# Side-chain changes in a minibinder against bacterial MoaE

Target, the molybdenum cofactor biosynthesis protein MoaE: MIIITDQPLEPNILTDAVRDDTDGAVITFEGVTRNHNDGRGVEYLEYEAYRPMADEKLQELIDEIKDRWEIDKVAIAHRIGRVDIGELSLVIAVSAAHRRPAFESTLHFIDRLKQVVPIWKKEYFEGGDVWVGDPDSKRASA

Starting binder, 65 residues: SIKKLAKQVAEKIKKMKKPGFIEIPFDDPKDAEELYSLLQELLGEDVEIKLLKSGNLYVVRVEKQ

A model of the two together, with the target as the first chain:
Amino acid sequence: MIIITDQPLEPNILTDAVRDDTDGAVITFEGVTRNHNDGRGVEYLEYEAYRPMADEKLQELIDEIKDRWEIDKVAIAHRIGRVDIGELSLVIAVSAAHRRPAFESTLHFIDRLKQVVPIWKKEYFEGGDVWVGDPDSKRASA
Amino acid sequence: SIKKLAKQVAEKIKKMKKPGFIEIPFDDPKDAEELYSLLQELLGEDVEIKLLKSGNLYVVRVEKQ
């Protein structure tokens, strides 16, 4: 399940979507907007997504982890547009019979999402500076 | 389930105080069609519900004006 929205994210929607009586584990990850980056005060973020490629990459990544781990259901929500301090930009939920596949697949999904999914953020700092980060810019700066 | 998802999405849309949207892409057109139909039953005139094809995905877009 994939949700793309400009509205505040609600983790319970994703956790409930993946719950089943046959599953002994549910992992929910919340990507929260922090109030600073590199010692600088952050006022807010703005997320943009290159669609439909972002959607397709998210679905491919869900299929990848379902193929590699013994897991049941995967749900992801990503917020686009403005995200304020302490609000969620990302929620991921993974259910499985057992905890280890749930944890390992969730961590792998987060890492791969940041590498291959074309969703990027703009950080608006105190004083008006803006920084743009995405998976490709991280590779380009290496 | 799609029925449970439809109720949660409908509740979230009804609580929106500003214009906005929720989009849910599916790889299976049957899931998208089911969600689309359920949301039409649950939501009123101030909400626009679209079933769109985007690349290889079937997207249900729910928008409140």

The site centered on the target's N-terminal strand (Met1 to Thr5), the following loop, and helical surfaces around Ile13 and Asp55. The binder's first strand paired with the target strand, while its first helix lay against target Met1, Ile13 and Asp16. All structures described here are models, and all binding outcomes are predictions drawn from them. Each round modified the current lead, the best design up to that point.

## Round 1: Lys12→Trp

Replacing Lys12 in the binder's first helix with tryptophan was predicted to improve binding greatly. Lysine had formed a salt bridge with target Glu10 and a hydrogen bond to the Pro8 backbone. Tryptophan instead rested against target Ile3, Thr5, Leu9 and Ile13, and covering this largely nonpolar patch was probably worth more than the charge pair. This design became the current lead.

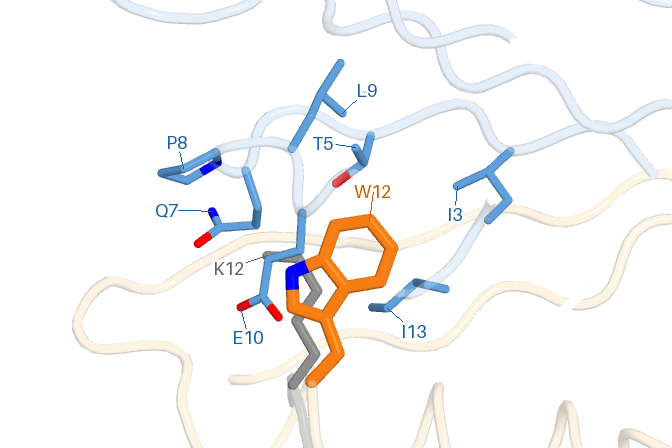
Lys12→Trp near target Ile3, Thr5, Leu9, Glu10 and Ile13, with the old side chain gray, the new one orange and target residues blue. The close-ups each come from a single predicted structure, whose polar contacts are dashed; the text follows the consensus of the predictions, so the two can differ.

## Round 2: Pro25→Arg

Pro25→Arg, in the binder's first strand, was predicted to bind better. Proline had touched target Ile2 and Asp55 but had no backbone NH to donate. Arginine kept those contacts and added a backbone hydrogen bond with Ile2, contact with Ile4 and a salt bridge to Asp55, although it lay near the target's positive Arg51. Extended strand pairing plausibly contributed to the gain. The change was carried forward.

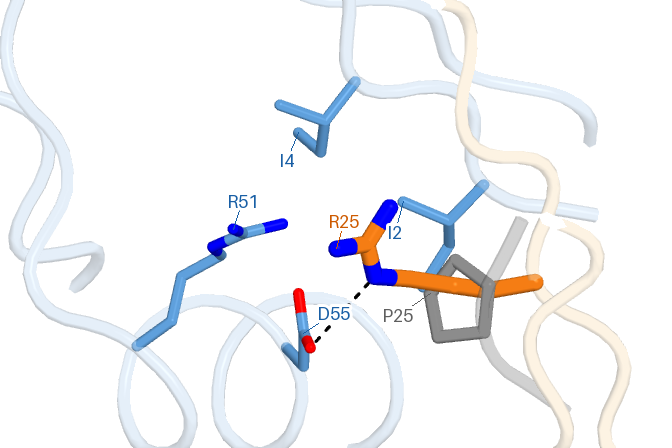
Pro25→Arg beside target Ile2, Ile4, Arg51 and Asp55.

## Round 3: Gln8→Trp and Pro19→Tyr

Together, Gln8→Trp and Pro19→Tyr were predicted to impair binding severely. In the current lead, helical Gln8 lay against target Ile13 and hydrogen-bonded to Asp16, while loop residue Pro19 only grazed target Gln7. The variant could not be placed reliably on the target, so its contacts offered no explanation. Both changes were dropped.

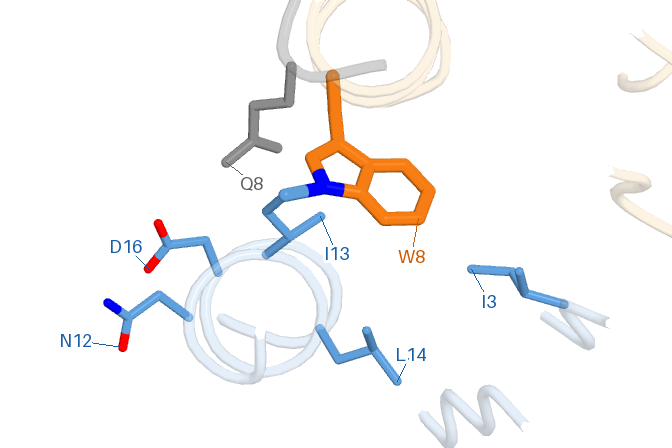
Gln8→Trp near target Asn12, Ile13 and Asp16.

## Round 4: Gln8→Trp and Ile24→Tyr

Pairing Gln8→Trp with Ile24→Tyr was predicted to bind far worse, again without a trustworthy model of the complex. Ile24, in the binder's first strand, had nestled against target Met1 and Ile3, where tyrosine may have been too bulky. Trp8 was common to this round and the previous one, making it a suspect, but it was never tested alone. The current lead stood.

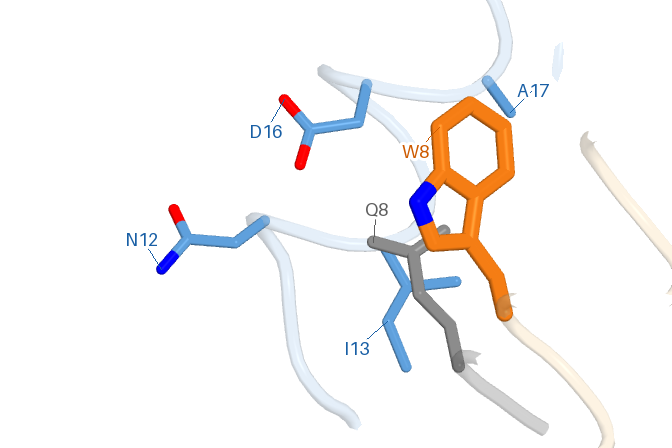
Gln8→Trp with target Asn12, Ile13, Asp16 and Ala17.

## Round 5: Gly55→Met

The binder loop change Gly55→Met left predicted binding about the same. Glycine had made no stable target contact. Methionine reached target Glu56, but binder Ser54 and Leu57 lost their contacts with target Asp55, possibly offsetting any benefit. Glycine was retained.

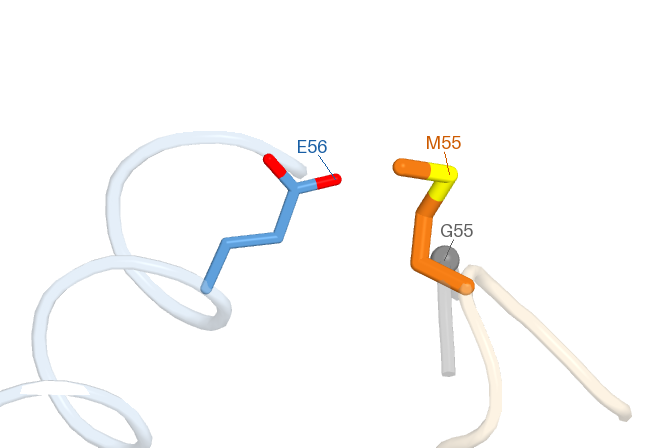
Gly55→Met next to target Glu56.

## Round 6: Trp12→Asn and Pro19→Tyr

The combination of Trp12→Asn and Pro19→Tyr was predicted to impair binding. Tryptophan had spanned target Ile3, Thr5, Glu10 and Ile13 and hydrogen-bonded to the Pro8 backbone, whereas the small, polar asparagine only brushed Glu10 and Ile13. Binder Lys15 also lost its salt bridge to Glu10. Tyr19, like the proline, hardly reached the target. Uncovering the nonpolar patch was the likelier cause, consistent with round 1, though the changes were not separated. Neither was kept.

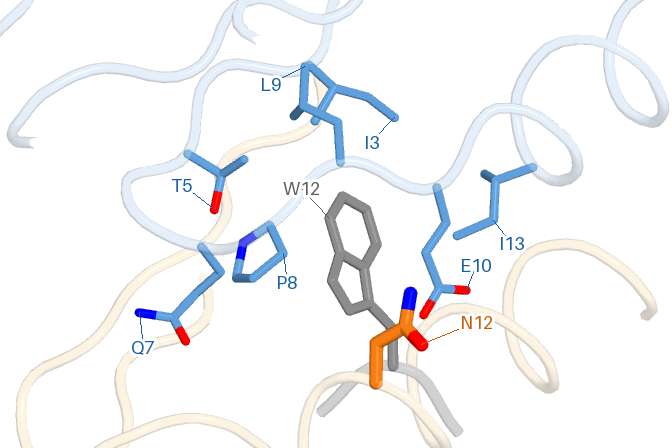
Trp12→Asn opposite target Ile3, Thr5, Pro8, Glu10 and Ile13.

## Round 7: Leu5→Phe and Ile22→Lys

With Leu5→Phe and Ile22→Lys, the binder was predicted to bind much worse. In the helix, phenylalanine extended leucine's contact with target Met1 to Ile13 and Ala17. In the strand, lysine kept isoleucine's contact with target Thr5 and also reached Gln7. These added contacts did not explain the decline. Replacing a strand-favoring, nonpolar residue with a charged one may have been costly, but neither change was isolated, and both were discarded.

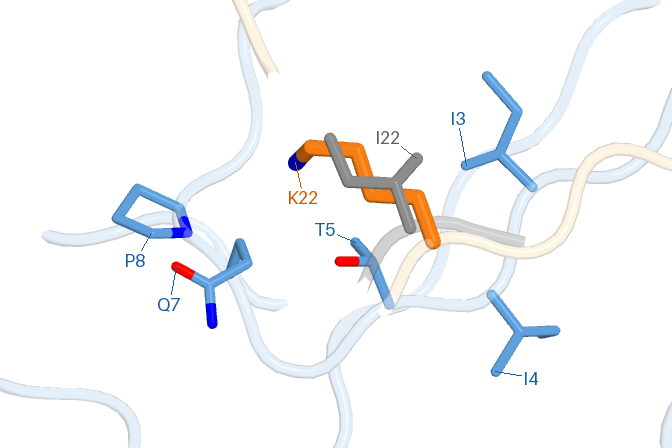
Ile22→Lys near target Ile3, Thr5 and Gln7.

## Round 8: Val59→Ile

Val59→Ile, in the binder's third strand, made no appreciable difference to predicted binding. Valine had no lasting target contact, and the slightly longer isoleucine only skimmed target Asp55, suggesting a peripheral position. The current lead was unchanged.

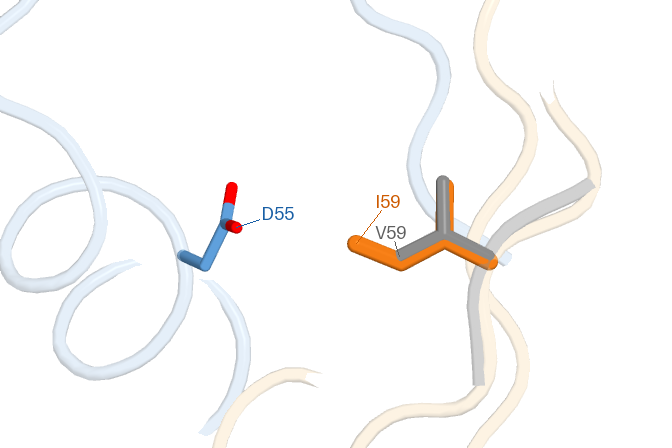
Val59→Ile near target Asp55.

## Round 9: Lys18→Glu

Reversing a binder loop charge with Lys18→Glu was predicted to be roughly neutral. Lysine had made only glancing contact with target Gln7, and glutamate found no consistent partner, so the charge here probably mattered little. The change was not adopted in this round.

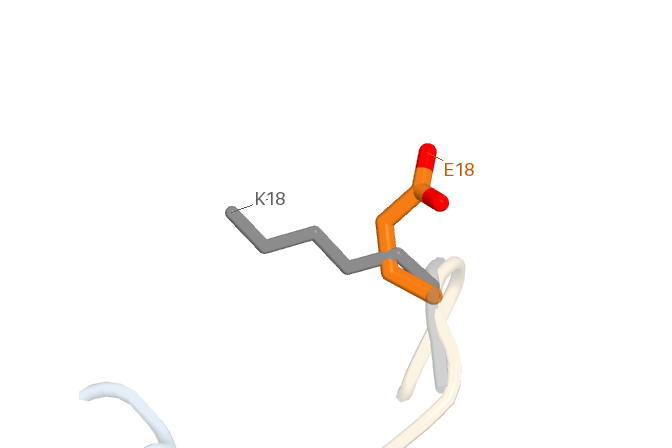
Lys18→Glu, with no target residue close enough to be drawn.

## Round 10: Glu23→Met

Glu23→Met, in the binder's first strand, was predicted to impair binding. The backbone hydrogen bond with target Ile4 survived, but the salt bridge to target Arg51 gave way to nonpolar contact with Ile4 and Arg51. Methionine apparently could not make up for the lost charge pair, and glutamate stayed.

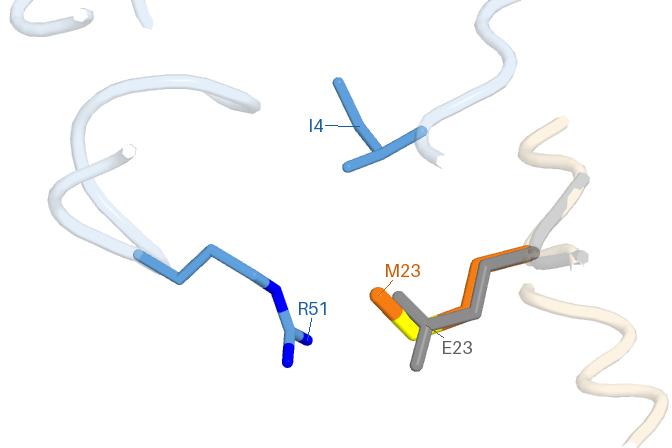
Glu23→Met beside target Ile4 and Arg51.

## Round 11: Lys18→Glu and Arg25→Ile

Introducing Lys18→Glu with Arg25→Ile was predicted to improve binding. Since Glu18 alone had been neutral and still made no stable contact, the gain probably came from Ile25. Isoleucine preserved the backbone hydrogen bond with target Ile2 and the side-chain contacts with Ile2 and Asp55. It gave up arginine's Ile4 contact and Asp55 salt bridge, but removed a positive charge near target Arg51.

Relief of that repulsion and isoleucine's preference for strands may both have helped. Both changes entered the current lead.

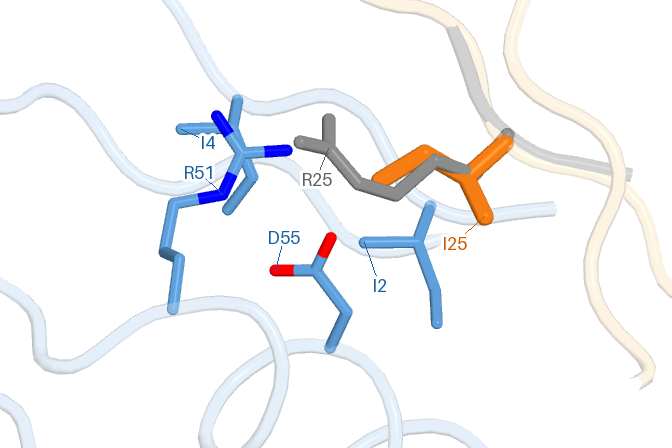
Arg25→Ile among target Ile2, Ile4, Arg51 and Asp55.

## Round 12: Asp27→Glu

Predicted binding was essentially unaffected by Asp27→Glu, in the loop after the binder's first strand. Both acids leaned on target Gln59 and sat near the similarly charged Asp63, so the extra length altered little. Aspartate was retained.

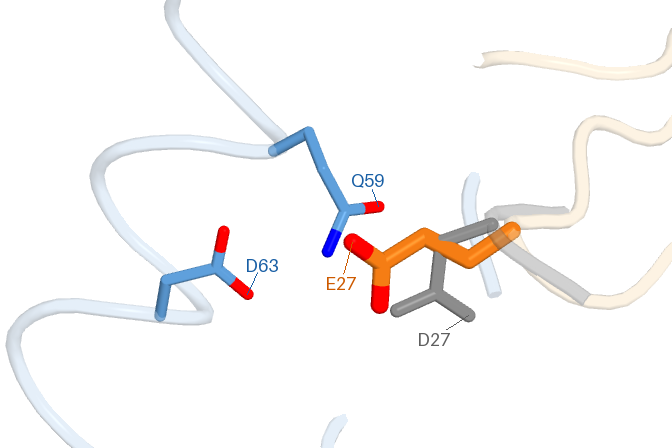
Asp27→Glu near target Gln59 and Asp63.

## Round 13: Leu5→Arg

The helix change Leu5→Arg was predicted to bind worse. Arginine still touched target Met1, but binder Lys4 lost its salt bridge to target Asp16, bonding to that residue's backbone instead, and Gln8 lost its hydrogen bond to Asp16. A charged group probably suited the nonpolar surroundings poorly and disturbed these neighbors. Leucine stayed.

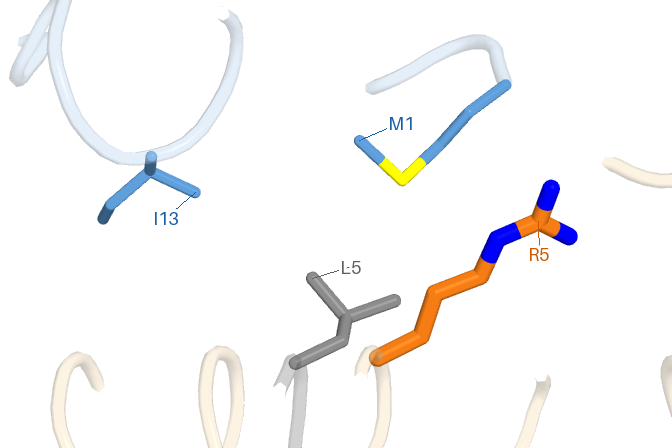
Leu5→Arg beside target Met1 and Ile13.

## Round 14: Asp27→Lys

Asp27→Lys was predicted neither to improve nor to impair binding appreciably. Lysine maintained the contact with target Gln59 and turned the like-charge approach to Asp63 into a salt bridge. Such a pair may be worth little at an interface edge, where water competes for both charges. The change was not kept.

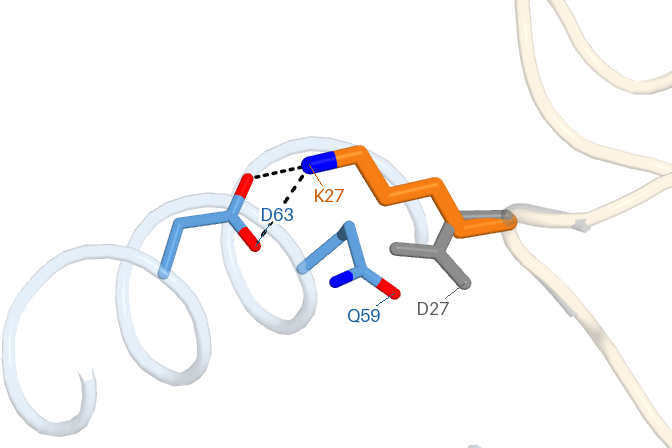
Asp27→Lys facing target Gln59 and Asp63.

## Round 15: Leu5→Trp

The Leu5→Trp variant was predicted to bind about as well as the current lead. Beyond leucine's contact with target Met1, tryptophan reached Ile13, Asp16 and Ala17 and hydrogen-bonded to the Ile13 backbone. However, binder Lys4 lost its salt bridge to Asp16 and Gln8 came away from Ile13, so gains and losses may have canceled. Leucine was retained.

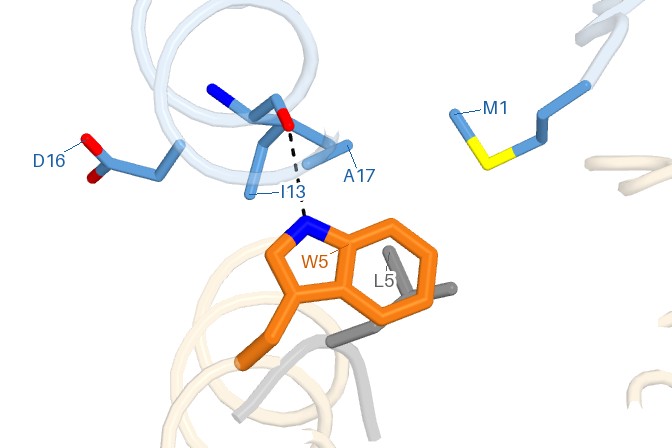
Leu5→Trp against target Met1, Ile13, Asp16 and Ala17.

## Round 16: Asp27→Ala

Shortening the side chain with Asp27→Ala produced no clear change in predicted binding. Alanine removed the negative charge near target Asp63 and scarcely reached Gln59. With acidic, basic and small residues faring alike, this position appeared to contribute little. The current lead stood.

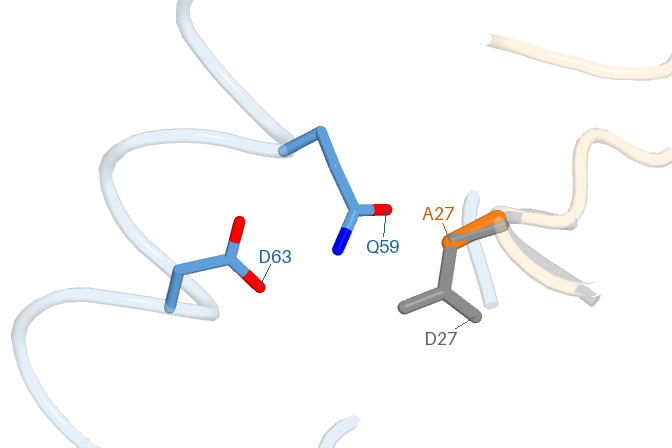
Asp27→Ala near target Gln59 and Asp63.

## Round 17: Glu23→Asn and Leu57→Phe

Glu23→Asn together with Leu57→Phe was predicted to impair binding markedly. Asparagine kept the backbone hydrogen bond with target Ile4 but lost the Arg51 salt bridge. Phenylalanine, in the binder's third strand, met the same target residues as leucine: Asp55, Glu56 and Gln59. The missing charge pair echoed round 10, although the larger ring may also have contributed. Neither change was kept.

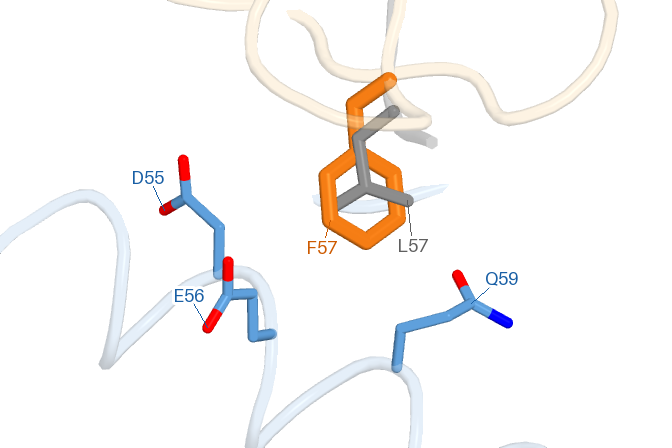
Leu57→Phe against target Asp55, Glu56 and Gln59.

## Final design

The best design came from round 11 and differed from the start by Lys12→Trp, Lys18→Glu and Pro25→Ile. Its interface was modeled with confidence, and it was predicted to bind far better than the starting binder.

Final sequence: SIKKLAKQVAEWIKKMKEPGFIEIIFDDPKDAEELYSLLQELLGEDVEIKLLKSGNLYVVRVEKQ

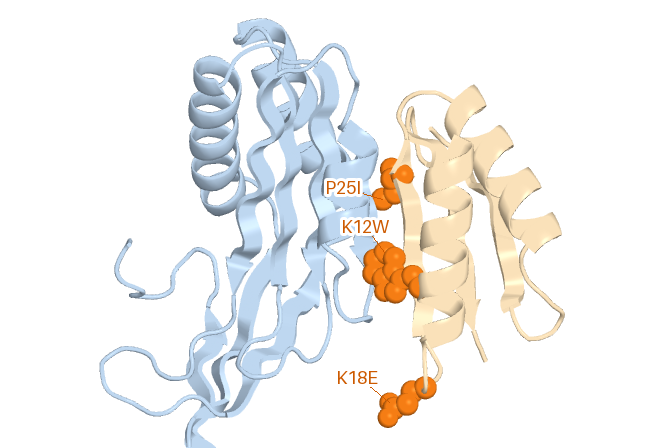
The whole final complex, with the target pale blue, the binder pale orange and side chains that differ from the start shown as orange spheres.

## What the target wants from a binder

The predictions favored a large aromatic residue at binder position 12, covering the target patch around Ile3, Leu9 and Ile13. They also favored strand pairing through binder Phe21, Glu23 and Ile25, with an acid at 23 to meet target Arg51. At 25, they preferred a residue with a backbone NH for pairing with target Ile2, and uncharged isoleucine was the best tested.

Around this core, binder Leu5, Ile24 and Phe26 covered target Met1, Lys4 and Gln8 engaged Asp16, Lys15 paired with Glu10, and Leu57 lay along the Asp55 helix. The changes tried at binder positions 18, 27, 55 and 59 made little predicted difference on their own.

The predictions argued against proline at 25, arginine at 5 and removal of the acid at 23. Trp8, Asn12, Tyr19, Lys22, Tyr24, Phe5 and Phe57 appeared only in unfavorable pairs, so their individual costs remained uncertain. Added contacts or salt bridges did not by themselves ensure better predicted binding.